Fitting a minibinder to a PTS EIIA domain

A binder at this site has to cover a patch of nonpolar side chains while also accommodating the histidines beside it and the acidic and polar groups around it. Burying nonpolar surface is generally favorable, but a polar group that loses its water needs a new partner. The target is a PTS EIIA type-1 domain-containing protein from Bacillota, and the binder is a helical miniprotein of 84 residues. All structures and binding outcomes here are computed predictions, with no laboratory measurement behind them.

Target sequence: MFKFFRRNKSRDILAPMMGKIINIENVPDEVFSQKMVGDGIAIEPTDGIAVAPCDGKIIQIFPTNHAIGIETEEGLQILIHIGIDTVELKGEGFKSYVNKGDYVKAGDKLLEVDLEYLKKNGKSIISPIVITNMELVDSLNKMKGYVKAFSDSIMKINLKAK

Starting binder sequence: MTKLEKEIIKALVEIVKEEELPFGSMHAIVMIREMAFPLVDFEKYTKEEKVEKIIEIIEKLEEISPDFEKALDLLYKLREKIKQ

In the starting model, the binder's second helix lies across the nonpolar patch formed by target V37, F62 and L79, and extends to target H66 and H81. The first helix covers target M36, and the fourth reaches target P63 and K100. This design is the current lead. Each variant is made from the current lead and compared with it, and its swaps, always in the binder, are kept only if it takes over.

The variant R33→Y/E34→Y replaces neighboring charged residues on the second helix. Binder R33 forms a salt bridge with target D29 and rests against target V31, while binder E34 hydrogen bonds to target H66 and H81 and touches target V87. The variant is expected to be a much weaker binder. Both tyrosines hydrogen bond to target D29 and find nearby surface to cover, but the salt bridge and the histidine hydrogen bonds are gone. The added packing probably cannot repay those losses, though neither swap is tested alone.

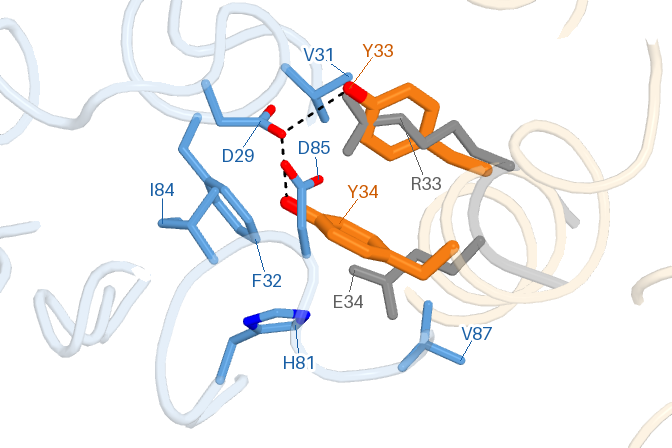
R33→Y/E34→Y beside target D29, V31, F32 and H81, with old side chains in gray, new ones in orange and target residues in blue. These views use one predicted model apiece and draw its polar contacts as dashes; some don't hold up in repeat predictions, and the text doesn't count them.

M31→S changes a methionine that lies against target Q60 and F62. This design, too, is predicted to bind far more weakly than the current lead. The serine hydrogen bonds to target Q60 and still touches F62, but it offers much less nonpolar surface. A long, flexible side chain seems to be worth more beside this aromatic ring than a new hydrogen bond.

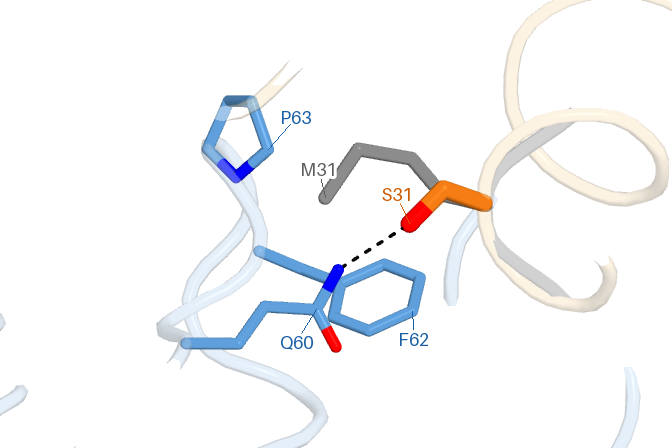
M31→S with target Q60, F62 and P63.

V30→I/M31→Q alters the same methionine along with binder V30, which sits among target V37, F62 and L79. A weaker binder is expected. Isoleucine keeps the valine's partners, while glutamine touches target F62 but no longer Q60. A polar amide may be a poor substitute for methionine's thioether, although the extra bulk of isoleucine could also contribute.

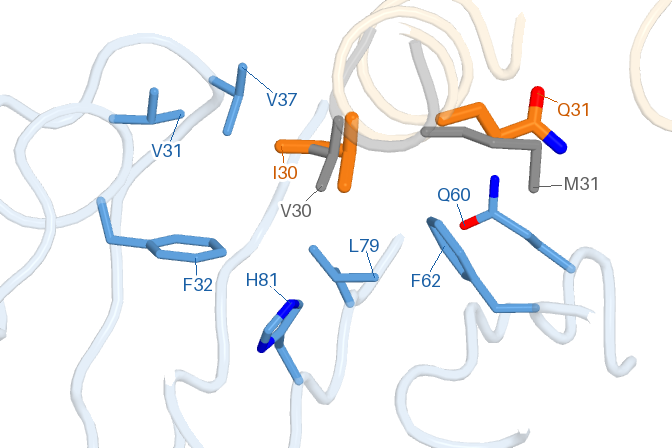
V30→I/M31→Q among target V37, Q60, F62 and L79.

In V30→N, only the valine facing that nonpolar patch changes. The expected result is a much weaker binder. Asparagine merely grazes target V37, F62, L79 and their neighbors. It is close to valine in size, so the likely trouble is polarity: an amide gives up water here and finds little to bond with in return.

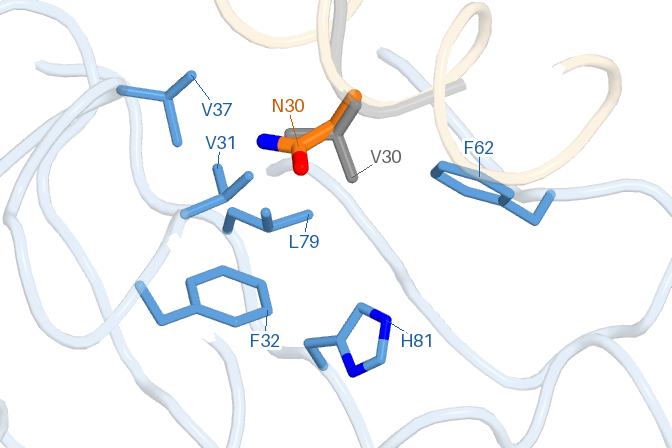
V30→N surrounded by target V31, F32, V37, F62 and L79.

M1→Y/M26→N involves separate parts of the interface. Binder M1 touches target V31 and M36 and makes a backbone hydrogen bond to target E30, and binder M26 lies against target V37 and T132. Predicted binding falls sharply. The tyrosine retains only target V31, while the asparagine stays against target V37 and bonds to the backbone of T132. Reduced nonpolar coverage at either position could be responsible, as could the lost bond to target E30.

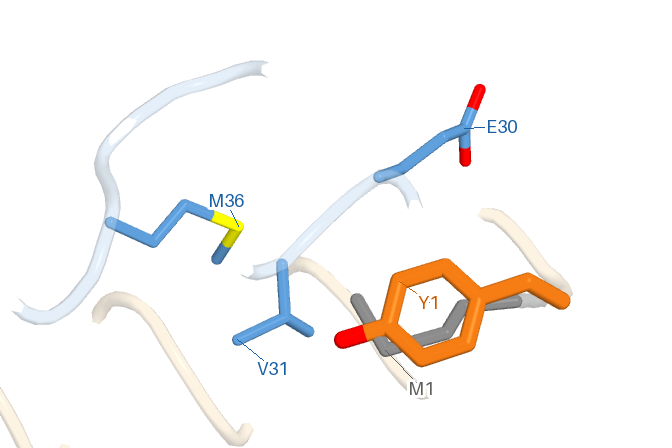
M1→Y near target E30, V31 and M36.

F23→L/I29→M changes residues at the margin, where binder F23 only brushes target E71 and Q77, and binder I29 scarcely reaches target V37. This variant is expected to be a weaker binder. Leucine now settles against target Q77 and methionine against target V37, while binder M1 loses touch with target M36. These contacts do not clearly explain the decline.

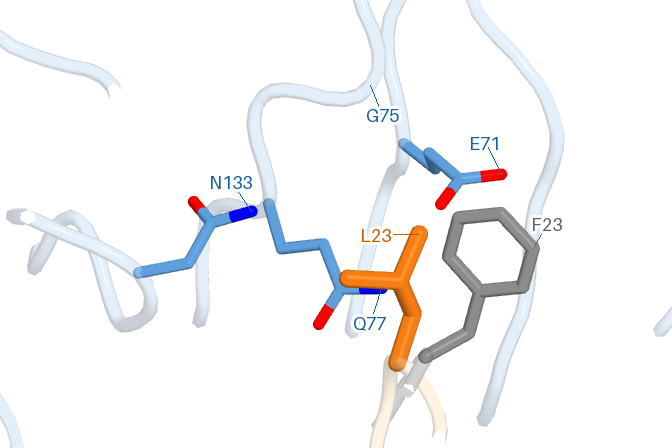
F23→L near target E71 and Q77.

M35→Y replaces a methionine on the second helix whose partner is target P63. The variant is expected to be a stronger binder, and it becomes the current lead. Tyrosine keeps the contact with target P63, extends to target V87, and hydrogen bonds to both the backbone and side chain of target T64. Binder M31 also gains contact with target P63. Tyrosine probably suits this spot because its ring covers nonpolar surface while holding a hydroxyl within reach of polar partners.

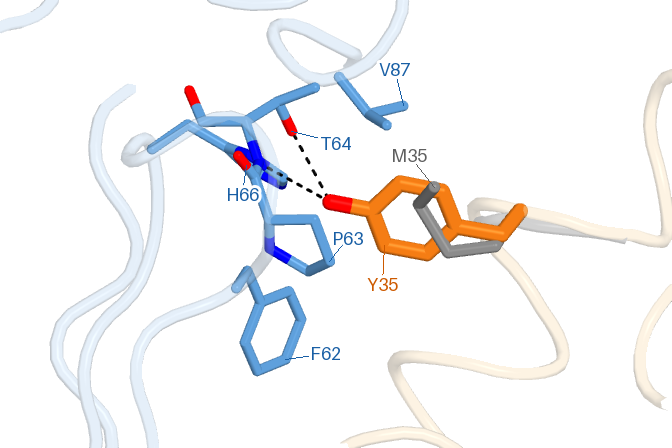
M35→Y with target P63, T64, H66 and V87.

With binder Y35 carried forward, V30→F returns to the valine between target V37, F62 and L79. The prediction is for a weaker binder than the current lead. Phenylalanine keeps those partners and adds target V31 and F32, so a longer list of contacts need not mean a better fit. The ring may be too large for the helix to sit comfortably.

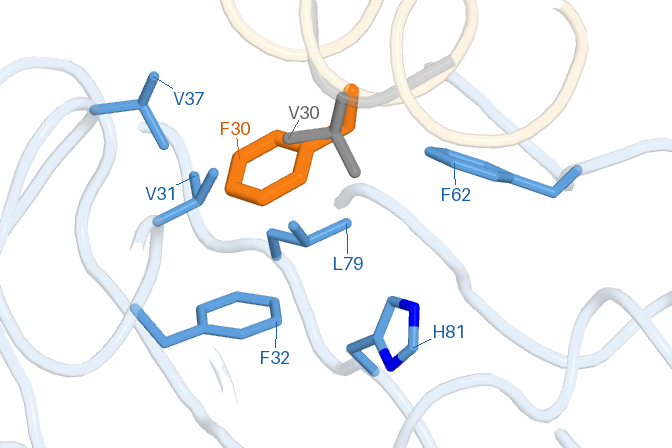
V30→F among target V31, F32, V37, F62 and L79.

M31→L/Y35→M changes the methionine spanning target Q60, F62 and P63, and returns the tyrosine bonded to target T64 to its starting identity. The pair is expected to make a weaker binder. Leucine touches only target F62, and the restored methionine skims target P63 and V87. Losing the tyrosine could account for the result by itself, which leaves the cost of leucine uncertain.

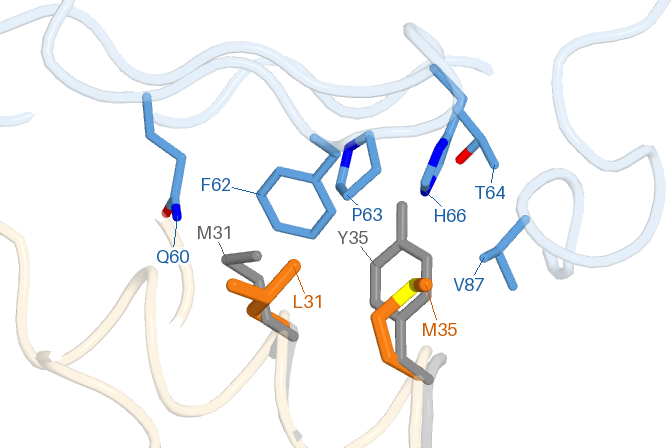
M31→L/Y35→M beside target Q60, F62, P63, T64 and V87.

On the first helix, V13→F replaces a valine in faint contact with target M36 and V37. A much weaker binder is predicted. Phenylalanine presses against both, but binder M1 and K10 lose target M36, and binder M26 loses target V37. The ring appears to gain its contacts by displacing neighbors that already covered this surface.

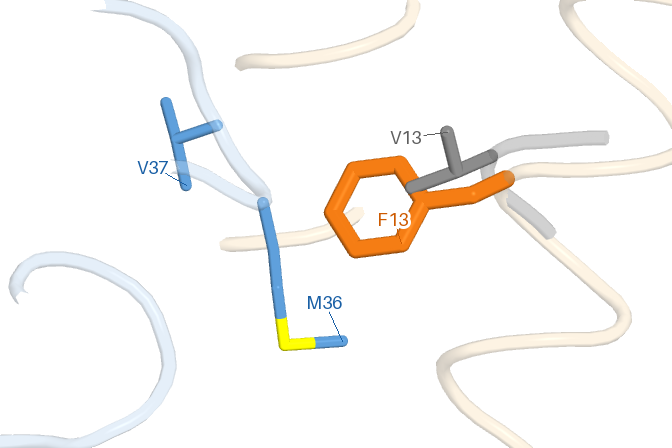
V13→F next to target M36 and V37.

K10→R/V13→G changes that same valine and a lysine lying along target M36. The variant is expected to bind about as well as the current lead, which stays in place. Arginine keeps target M36 and adds a hydrogen bond to target Q34, glycine makes no lasting contact, and binder I29 now meets target V37. Both swaps may be nearly neutral, or a gain from arginine may offset glycine's tendency to loosen a helix.

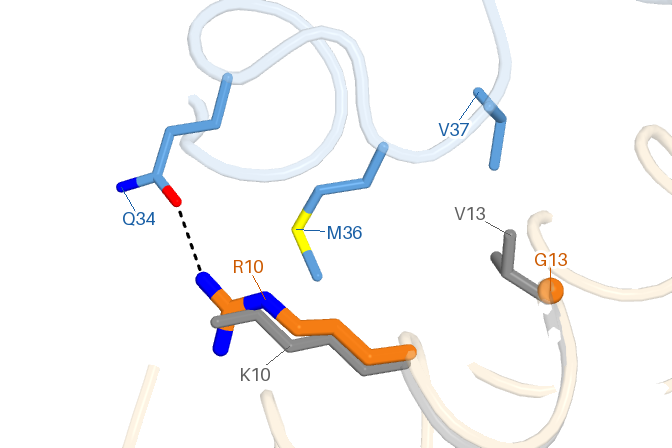
K10→R/V13→G with target Q34, M36 and V37.

M31→T/R33→S replaces the methionine over target Q60, F62 and P63 and the arginine paired with target D29. This is expected to be a far weaker binder. Threonine makes only a hydrogen bond to target Q60, and serine has no stable contact with the target. The missing packing and the missing salt bridge probably both matter, though their shares cannot be separated.

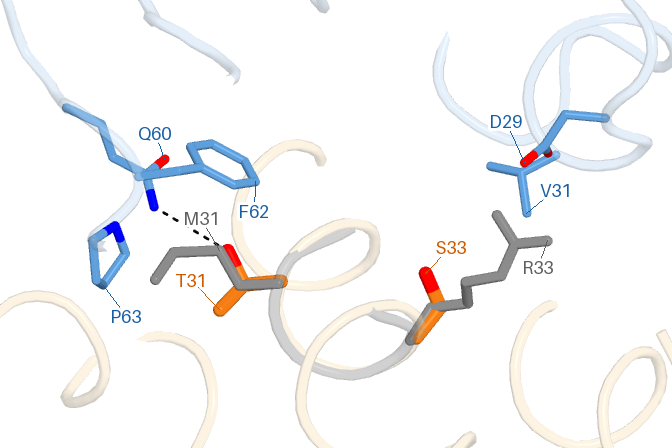
M31→T/R33→S beside target D29, V31, Q60, F62 and P63.

In H27→S/Y35→V, the original histidine lies against target G69, L79 and T132 and hydrogen bonds to that threonine, while the tyrosine engages target P63, T64 and V87. The modelled outcome is a much weaker binder. Serine barely reaches the target, and valine makes no steady contact. Both replacements seem too short to fill the spaces the rings leave, but the histidine's own contribution is not isolated.

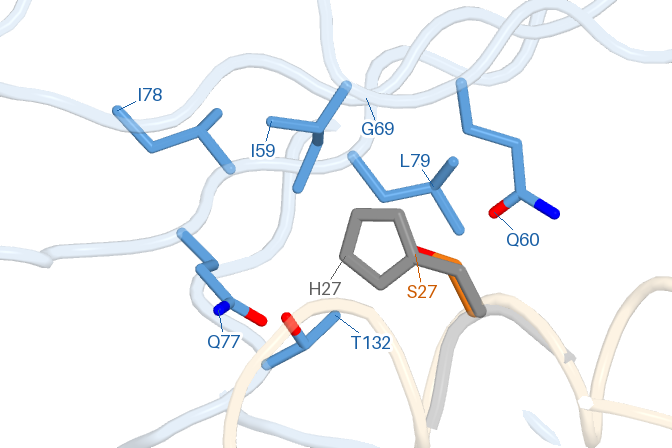
H27→S with target Q60, G69, L79 and T132.

Y35→H puts a different ring in place of the tyrosine that bonds to target T64 and covers P63 and V87. The variant is expected to be a weaker binder. Histidine still touches target P63 and V87 but makes no hydrogen bonds to T64. This suggests that a ring alone is insufficient, and that the reach of tyrosine's hydroxyl is part of its advantage.

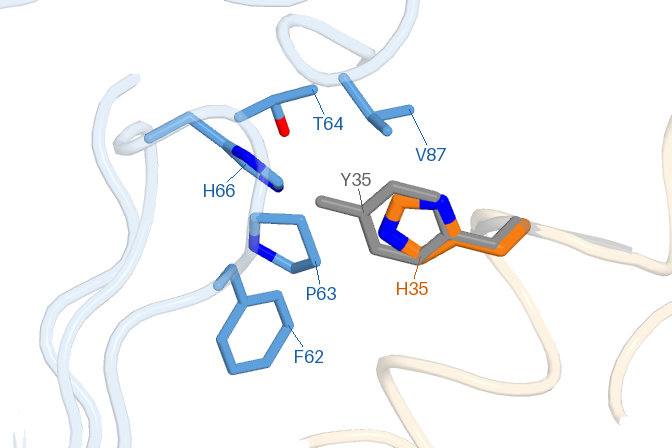
Y35→H near target P63, T64 and V87.

R33→Y/Y35→T exchanges the arginine at target D29 and V31 together with the tyrosine at the target's P63 and T64 loop. Here the expectation is again a weaker binder. The new tyrosine touches target D29 and V31, with a hydrogen bond in place of the salt bridge, while threonine only grazes target V87. Losing either the charge pairing or the hold on the loop could explain the outcome.

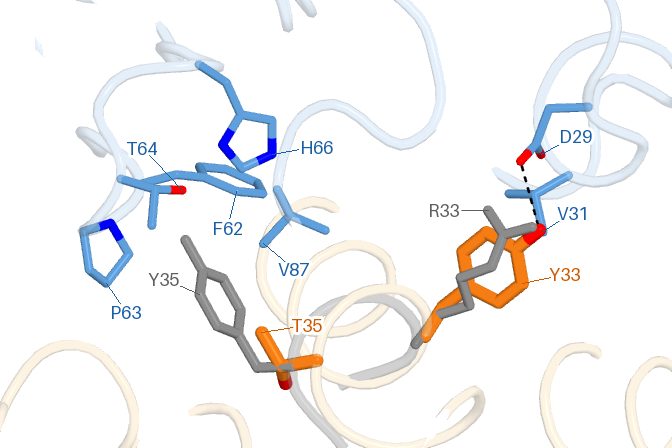
R33→Y/Y35→T with target D29, V31, P63, T64 and V87.

E34→D/K50→A shortens the acid that bonds to target H66 and H81 and replaces a third-helix lysine that has no persistent target contact. This variant is expected to be a stronger binder, and both swaps pass into the current lead. Aspartate preserves the histidine hydrogen bonds, and neighboring binder Y35 now also rests against target F62 and H66. Binder M1 trades packing with target M36 for target E30. The shorter acid may let the second helix settle closer, although the alanine, which also lacks steady target contact, could act through the binder's fold or charge.

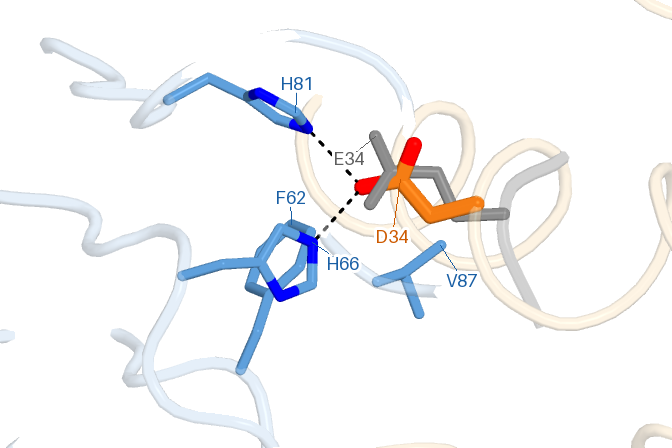
E34→D with target F62, H66, H81 and V87.

That lead is the best design overall. It carries E34→D/M35→Y/K50→A, has a confidently modelled interface, and is expected to be a much stronger binder than the starting design.

Final binder sequence: MTKLEKEIIKALVEIVKEEELPFGSMHAIVMIRDYAFPLVDFEKYTKEEAVEKIIEIIEKLEEISPDFEKALDLLYKLREKIKQ

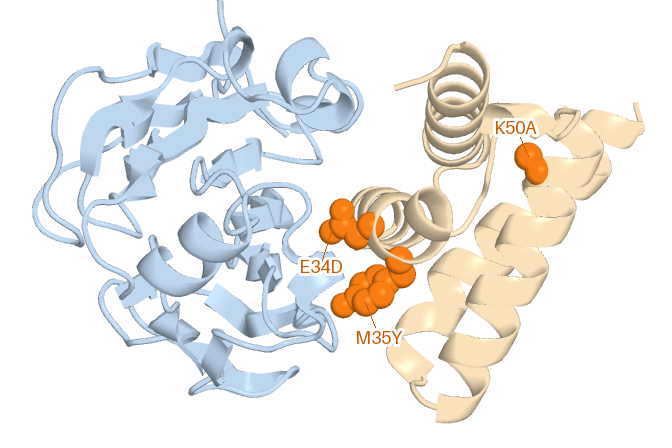
The whole final complex, with the target in pale blue, the binder in pale orange and the side chains from E34→D/M35→Y/K50→A as orange spheres.

The predictions favor an interface carried by the binder's second helix. Over target V37, F62 and L79, they prefer a compact nonpolar valine at binder position 30, with a long, flexible methionine beside it at 31. At binder position 35, they prefer tyrosine, which covers target P63 and V87 while bonding to T64. Evidence from paired swaps is less direct, but it supports an acid at 34 for target H66 and H81 (aspartate in the best design), arginine at 33 for target D29, and methionine at 26 and histidine at 27 around target T132. The predictions argue against polar side chains at binder positions 30 and 31, bulky rings at 13 and 30, and replacements at 35 that cannot bond to target T64.